Mutating a minibinder against a bacterial glyoxalase-like protein

The target was a bacterial glyoxalase-like domain-containing protein, possibly one domain of it: MHHSRLSTFVIDCKVEDFDAATRFWSAALGRAVKPVDPDSPNYRELEAKDTEPMLLLQKVEHESRIHLDIESDDLDAELERLEALGAKRVAYVQRWWVMEAPTGQRFCIVRPQRGPLEGRANVWDGEGR

The starting binder had 73 residues: GFDYERFRREAYREADRRAESPRDREGMRRRLAAYFAQMAARLEELRTAKGDDAFYIRREIDSAKRMILAVLQ

Computed backbone of the complex, before any changes:
């Protein structure tokens, strides 16, 4: 038994001016930009309600896209569940799995990001669903 | 920075204050101990983490804080 849910929409921005990109998405979505962590200059977080997925911008070198983070209390169990559904592992990056969906999108399985999962996330009983 | 020991002391003090019975207090304290162990492990990892890893470790610490606060509701 383990939990998982959509944690975060990540807007990957291949841009010269990340501050301008941040202003656009902040204005487009009507969400304030949270204080910037100077130790993580390639990330911006937009305000979101606790009941909604987190919203991140990331400055990237690859082509602009949106990827999802799925949070789980058991990364390996969630990996196996998603592989049974047709996803493929791409890499384990110290703390998270990078996966590729059968539809071609990359996404990540990360450790819990948004507080309690019990009562708020999907519960999987080991049947692969 | 974040004062782990102060947060831990205050959380346990609050659990004792809110508990309705000795059994309830024991249950709350056990859940807190598990979450604080997770938070301590993340804080240790953060000491040597860089870049993307450090960013995600900080989010895990914030998640653990929310879990702890939920125990105390």
């Amino acid at each position: 038994m383990h939990h998982s849910r959509l944690s975060t929409f990540v807007i990957d921005c291949k841009v010269e001016d990340f501050d301008a990109a941040t202003r656009f998405w902040s204005a487009a979505l009507g969400r304030a930009v949270k204080p910037v962590d100077p130790d993580s200059p390639n990330y911006r977080e937009l305000e979101a309600k606790d009941t909604e997925p987190m919203l991140l911008l990331q400055k990237v070198e690859h082509e602009s896209r949106i990827h999802l983070d799925i949070e789980s209390d058991d990364l390996d169990a969630e990996l196996e569940r998603l592989e049974a559904l047709g996803a493929k592992r791409v890499a384990y990056v110290q703390r998270w799995w990078v996966m590729e969906a059968p539809t071609g999108q990359r996404f990540c399985i990360v450790r819990p990001q948004r507080g309690p999962l019990e009562g708020r996330a999907n519960v999987w009983d080991g049947e692969g669903r | 920075g974040f004062d782990y020991e102060r947060f831990r002391r205050e959380a346990y003090r609050e659990a004792d204050r809110r508990a309705e019975s000795p059994r309830d207090r024991e249950g709350m304290r056990r859940r807190l101990a598990a979450y604080f162990a997770q938070m301590a492990a993340r804080l240790e990892e953060l000491r040597t983490a860089k870049g993307d890893d450090a960013f995600y470790i900080r989010r895990e610490i914030d998640s653990a804080k929310r879990m702890i606060l939920a125990v105390l509701q």

The target site combined strand residues, including Y43, M54, L56, D69 and W96, with loops carrying acidic D37 and D39 and basic R95 and R111. The binder met it mainly through helix 3, with a little help from helix 2. Every structure and binding effect described here was computed, and none was measured. Each trial mutated the best design so far, the incumbent, and was compared with it.

The first trial paired R58K with M67S, both in helix 3, and predicted affinity increased. Lysine kept the salt bridges to target D37 and D39, giving up arginine's packing against D37 and hydrogen bond to S40. Serine still touched target P116, but no longer G115. These contacts did not explain the gain, and neither mutation could be credited alone. Both were carried forward.

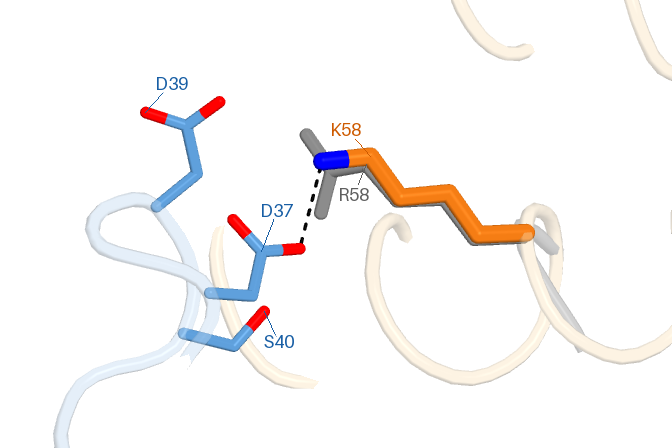
R58K is shown with target D37, D39 and S40, the old side chain in gray, the new in orange and the target residues in blue. Dashes in these pictures mark polar contacts in a single prediction; the discussion ignores those that don't recur across predictions.

Next came F55L with K58T, and predicted binding was far weaker. The binder's F55 had rested against target S40, Y43 and L56, while its K58 paired with the acidic loop. The variant could not be placed reliably, so blaming the loss of the ring, the charge or both remained an inference.

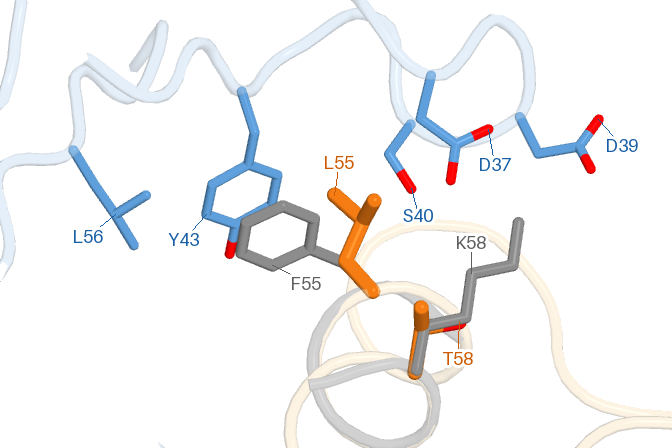
F55L and K58T are overlaid on the earlier pose, beside target D37, D39, S40, Y43 and L56.

D52M, at the start of helix 3, was predicted to be damaging. Methionine lay against target Y43 and W96, as aspartate had, but lost the hydrogen bond to Y43. A greasier side chain apparently did not make up for that polar contact.

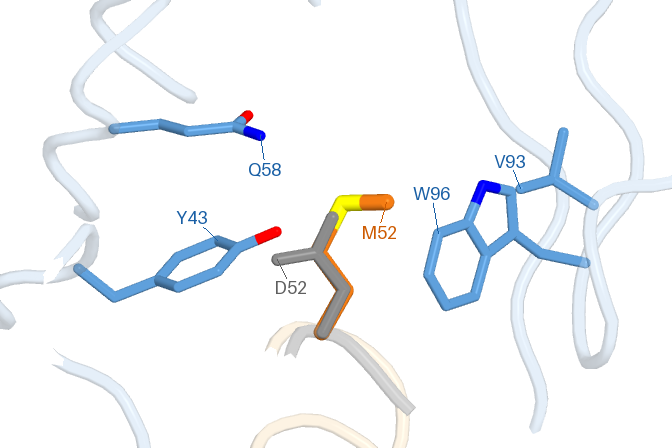
D52M appears with target Y43, Q58, V93 and W96.

With F55L alone, predicted affinity decreased. Leucine still touched target Y43 and L56, but traded packing against S40 for a backbone hydrogen bond. Binder G51 gained hydrogen bonds to the same loop, while binder S67 lost touch with target P116. The broad aromatic ring probably fitted this patch better than a branched chain.

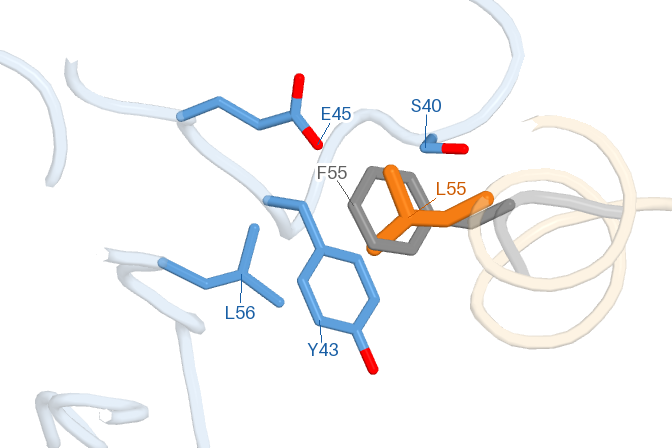
F55L is shown among target S40, Y43, E45 and L56.

The fifth trial combined G51N, in the loop before helix 3, with E60Y in the helix, and predicted binding was much weaker. Position 51 only grazed the target either way. Glutamate had formed salt bridges with target R95 and R111, whereas tyrosine lay against P112, and neighbouring contacts rearranged. Lost charge pairing was a likely cause, although this trial did not isolate it.

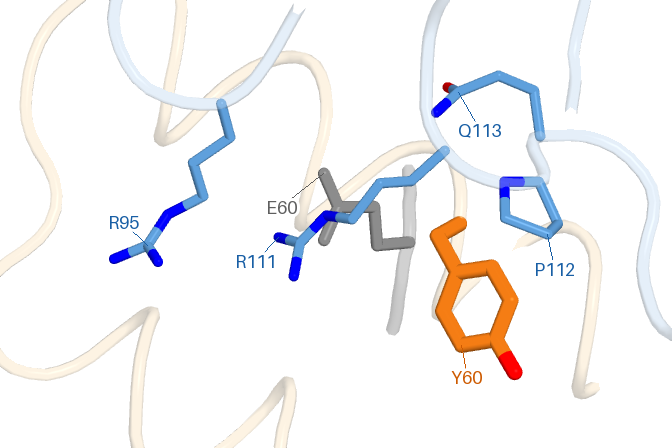
E60Y is drawn with target R95, R111, P112 and Q113.

Y56R, in helix 3, lowered predicted affinity. Tyrosine had nestled among target Y43, W96, V110 and Q113 while hydrogen bonding to D69. Arginine made a salt bridge to D69 and a hydrogen bond to Q113, but packed only against W96, and binder R59 lost its bond to target T8. The new charge pair seemed a poor exchange for the ring's fit.

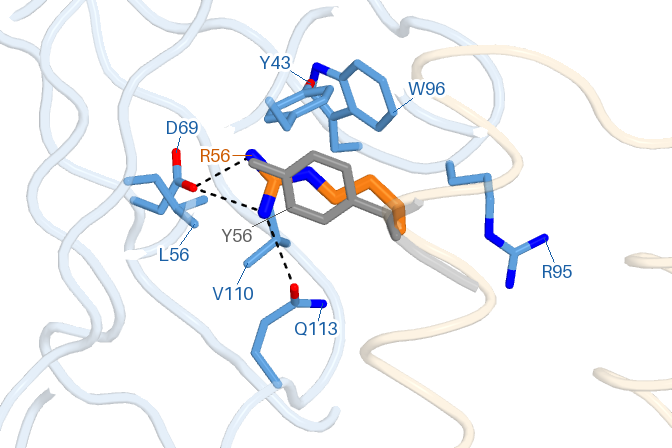
Y56R appears with target residues including Y43, D69, W96, V110 and Q113.

D53S, early in helix 3, was predicted to be advantageous. In the incumbent, aspartate had touched target Q94 and R95 and formed a salt bridge with R95. Serine kept only the Q94 contact. Binder R42 also ceased to sit near the like charge of target R111, which may have helped, but the contacts offered no clear explanation. D53S joined R58K and M67S in the incumbent.

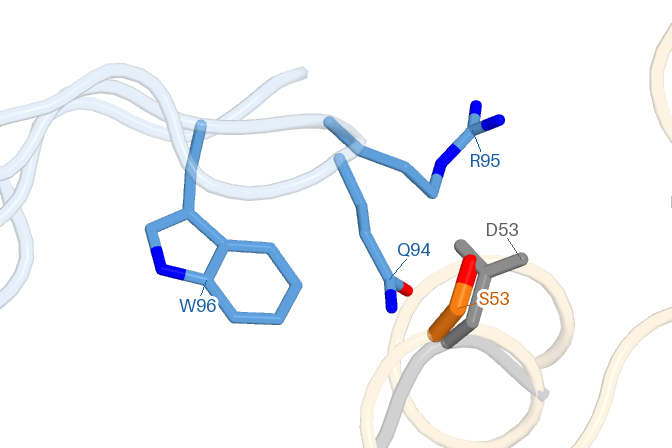
D53S is shown beside target Q94, R95 and W96.

When F55L was combined with R59M, predicted binding was weaker. Leucine lost contact with target L56. Methionine, in the middle of helix 3, stayed against target M54 and Q113, but lacked arginine's hydrogen bonds to T8 and Q113 and its contact with L56. Either mutation could have contributed.

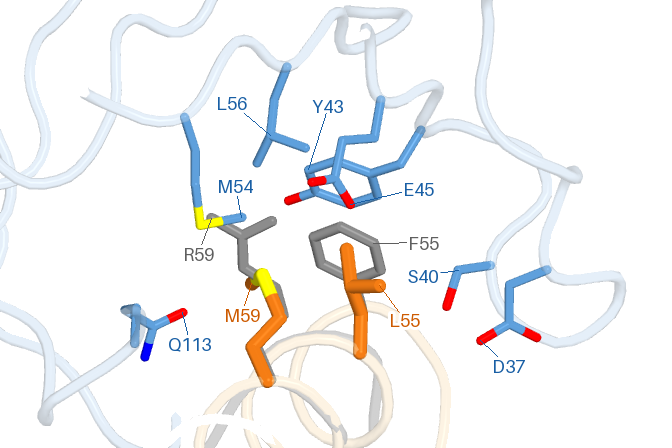
F55L and R59M appear with target residues including S40, Y43, M54, L56 and Q113.

F55L was then tried alone on the new incumbent, and predicted affinity again decreased. Leucine retained target Y43 and L56 but no longer packed against S40, and farther along the helix, binder S67 and A70 both lost target P116. That suggested the phenylalanine helped to seat the whole helix.

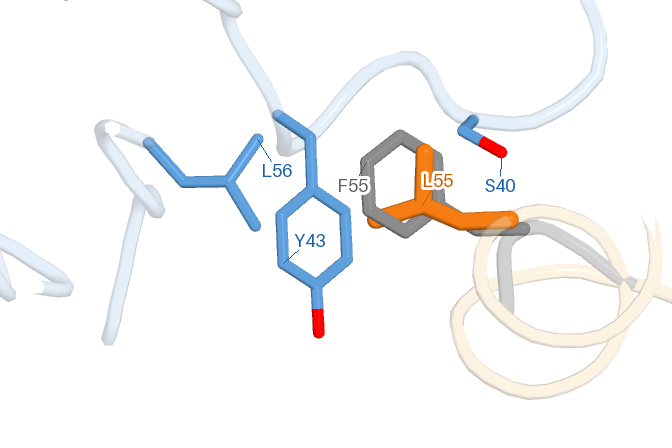
F55L is drawn beside target S40, Y43 and L56.

The tenth trial, D52A, was predicted to be damaging. Alanine preserved the contacts with target Y43 and W96 without the hydrogen bond to Y43, and binder A70 lost target P116. A small and a large nonpolar replacement had now fared alike, pointing to the hydrogen bond more than to size.

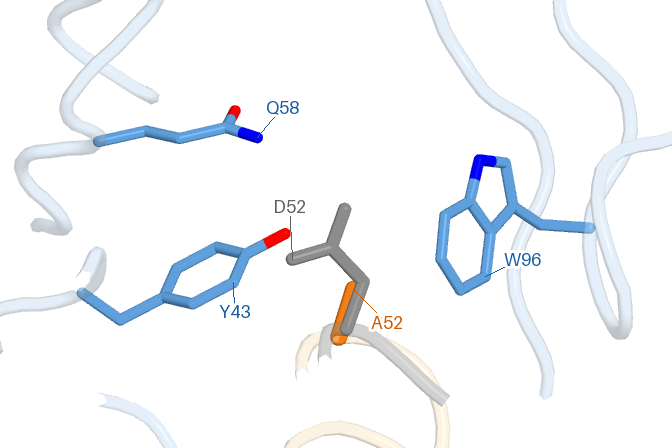
D52A is shown with target Y43, Q58 and W96.

I57L, in helix 3, was predicted to be tolerated. Both isomers leaned against target R95, so the exact branching seemed to matter little, despite small contact changes elsewhere. With no clear gain, the incumbent kept isoleucine.

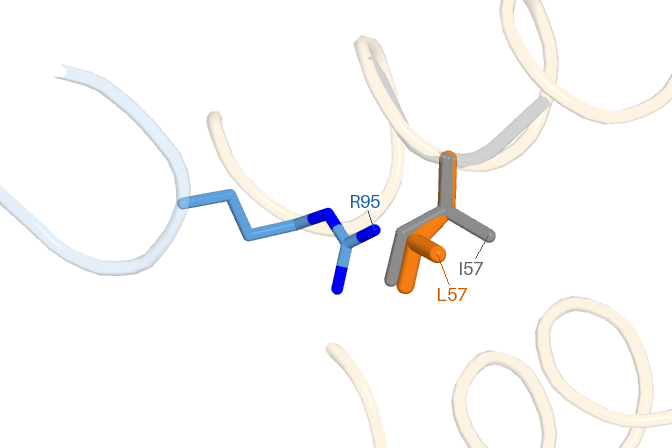
I57L appears next to target R95.

In helix 2, E45V weakened predicted binding. Glutamate had made a salt bridge with target R95, which the short, uncharged valine hardly reached. Binder R42 also came close to target R111. An acid here probably helped to balance a crowd of positive charges.

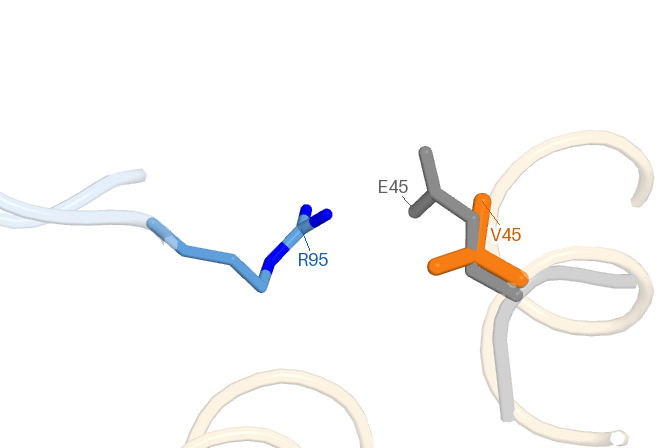
Binder mutation E45V is shown with target R95.

Back in helix 3, E60L sharply decreased predicted affinity. Glutamate had paired with target R95 and rested against R111, and the leucine variant gave no trustworthy bound structure. Together with the earlier trial containing E60Y, this suggested that the basic patch needed a negative charge at this position.

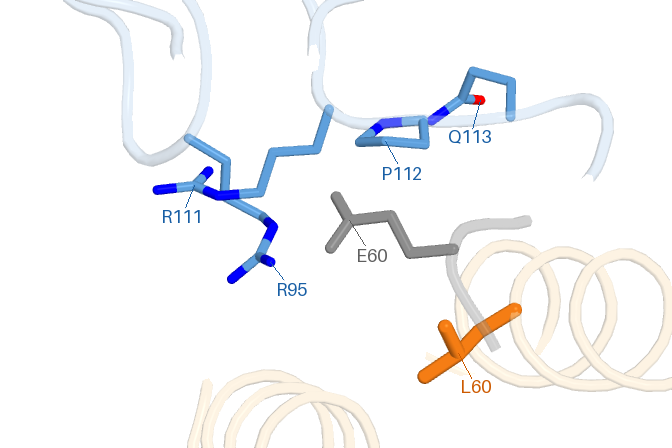
E60L is superimposed on the earlier pose, with target R95, R111, P112 and Q113.

Combining R42Y in helix 2 with D52A left predicted binding about the same. Tyrosine removed a positive charge near target R95 while making little contact itself, and alanine again lacked the bond to target Y43. Since D52A alone had been unfavorable on this incumbent, R42Y appeared to compensate, perhaps by easing repulsion. Neither mutation was kept.

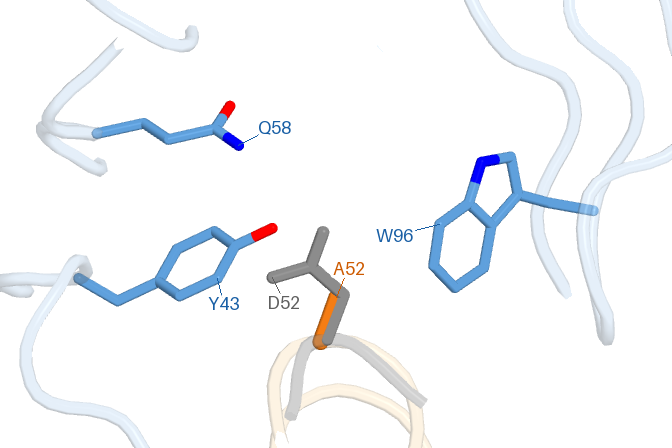
D52A, one of the paired mutations, is drawn with target Y43, Q58 and W96.

R59S was predicted to be severely damaging. Arginine had hydrogen bonded to target T8 and Q113 and stretched across M54, L56 and Q113. Serine was presumably too short for either job, although the variant's placement was too uncertain to show its contacts.

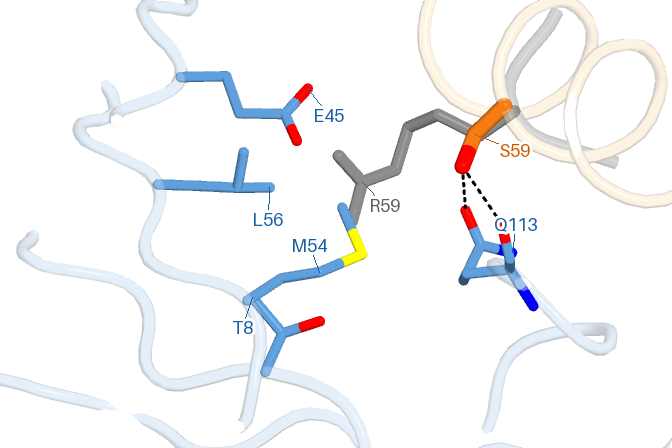
R59S is overlaid on the earlier pose, among target T8, E45, M54, L56 and Q113.

With A34S, in helix 2, predicted affinity was essentially unchanged. Neither alanine nor serine made lasting contact with the target, consistent with a position outside the interface. The incumbent stayed as it was.

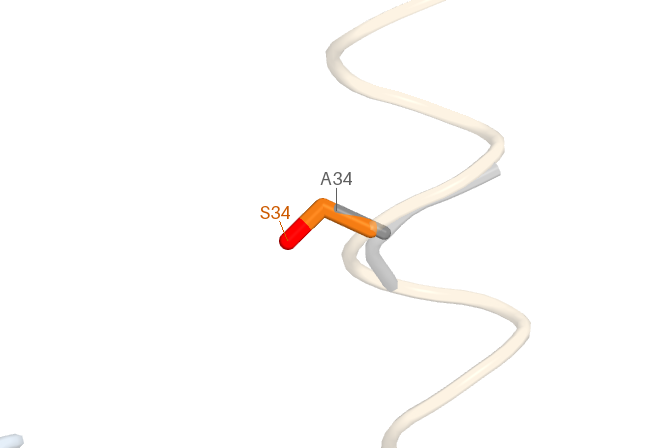
A34S is shown with no target residue near enough to draw.

R42D was predicted to be tolerated. It turned a like-charge approach to target R95 into a salt bridge, and binder R66 gained a hydrogen bond to the backbone of target Q113. Why these attractive contacts brought no clear gain was not evident, and the mutation was not retained.

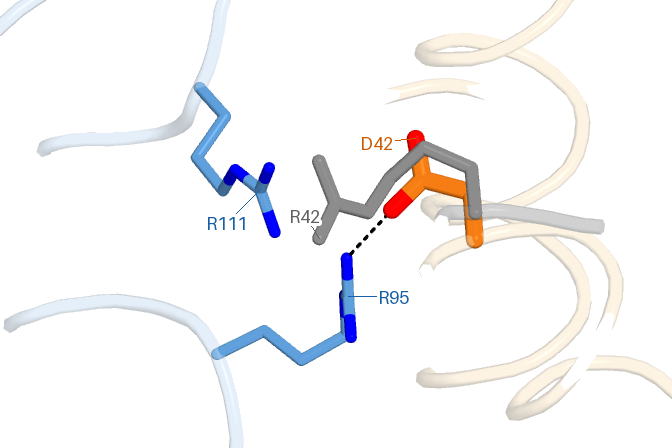
R42D appears beside target R95 and R111.

F55R made predicted binding far weaker. It put a flexible, charged side chain where phenylalanine had covered target S40, Y43 and L56, and no dependable bound arrangement emerged. This largely nonpolar patch probably suited a charge even less than it had suited leucine.

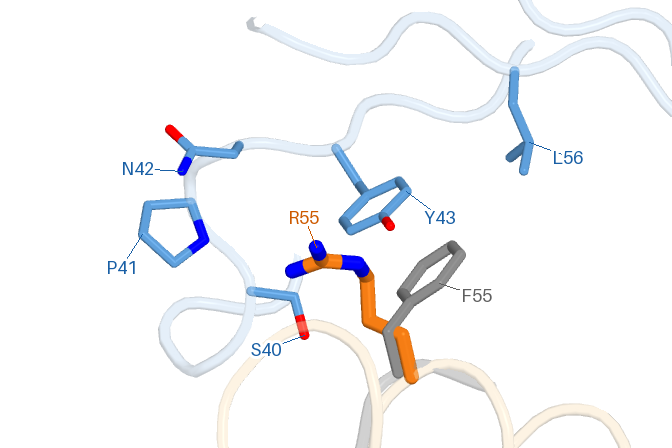
F55R is laid over the earlier pose, with target S40, P41, N42, Y43 and L56.

The best design overall carried D53S, R58K and M67S. Its interface was modelled with confidence, and its predicted binding was far stronger than that of the start. Its sequence was: GFDYERFRREAYREADRRAESPRDREGMRRRLAAYFAQMAARLEELRTAKGDSAFYIKREIDSAKRSILAVLQ

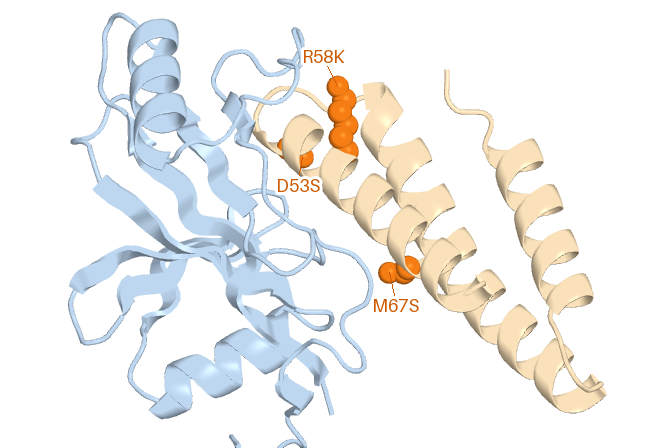
The final complex is shown with the target in pale blue, the binder in pale orange and the side chains from D53S, R58K and M67S as orange spheres.

For this target, the predictions favored an interface carried by binder helix 3. They favored aromatic F55 against target Y43 and L56, and aromatic Y56 against W96 and its neighbours, with a hydrogen bond to D69. They also favored the binder's long R59 reaching target T8 and Q113, its acidic E60 and E45 facing target R95, and its D52 bonding to target Y43, though that bond was not indispensable. Serine was preferred to aspartate at binder position 53, while K58, facing the acidic loop, and S67 were supported only as a pair.

Binder positions 34, 42 and 57 accepted the mutations tried. The predictions argued against replacing either aromatic ring, especially with a charge at 55, against shortening R59, and against making the acids nonpolar, above all E60. An added salt bridge was not, by itself, enough to raise predicted affinity.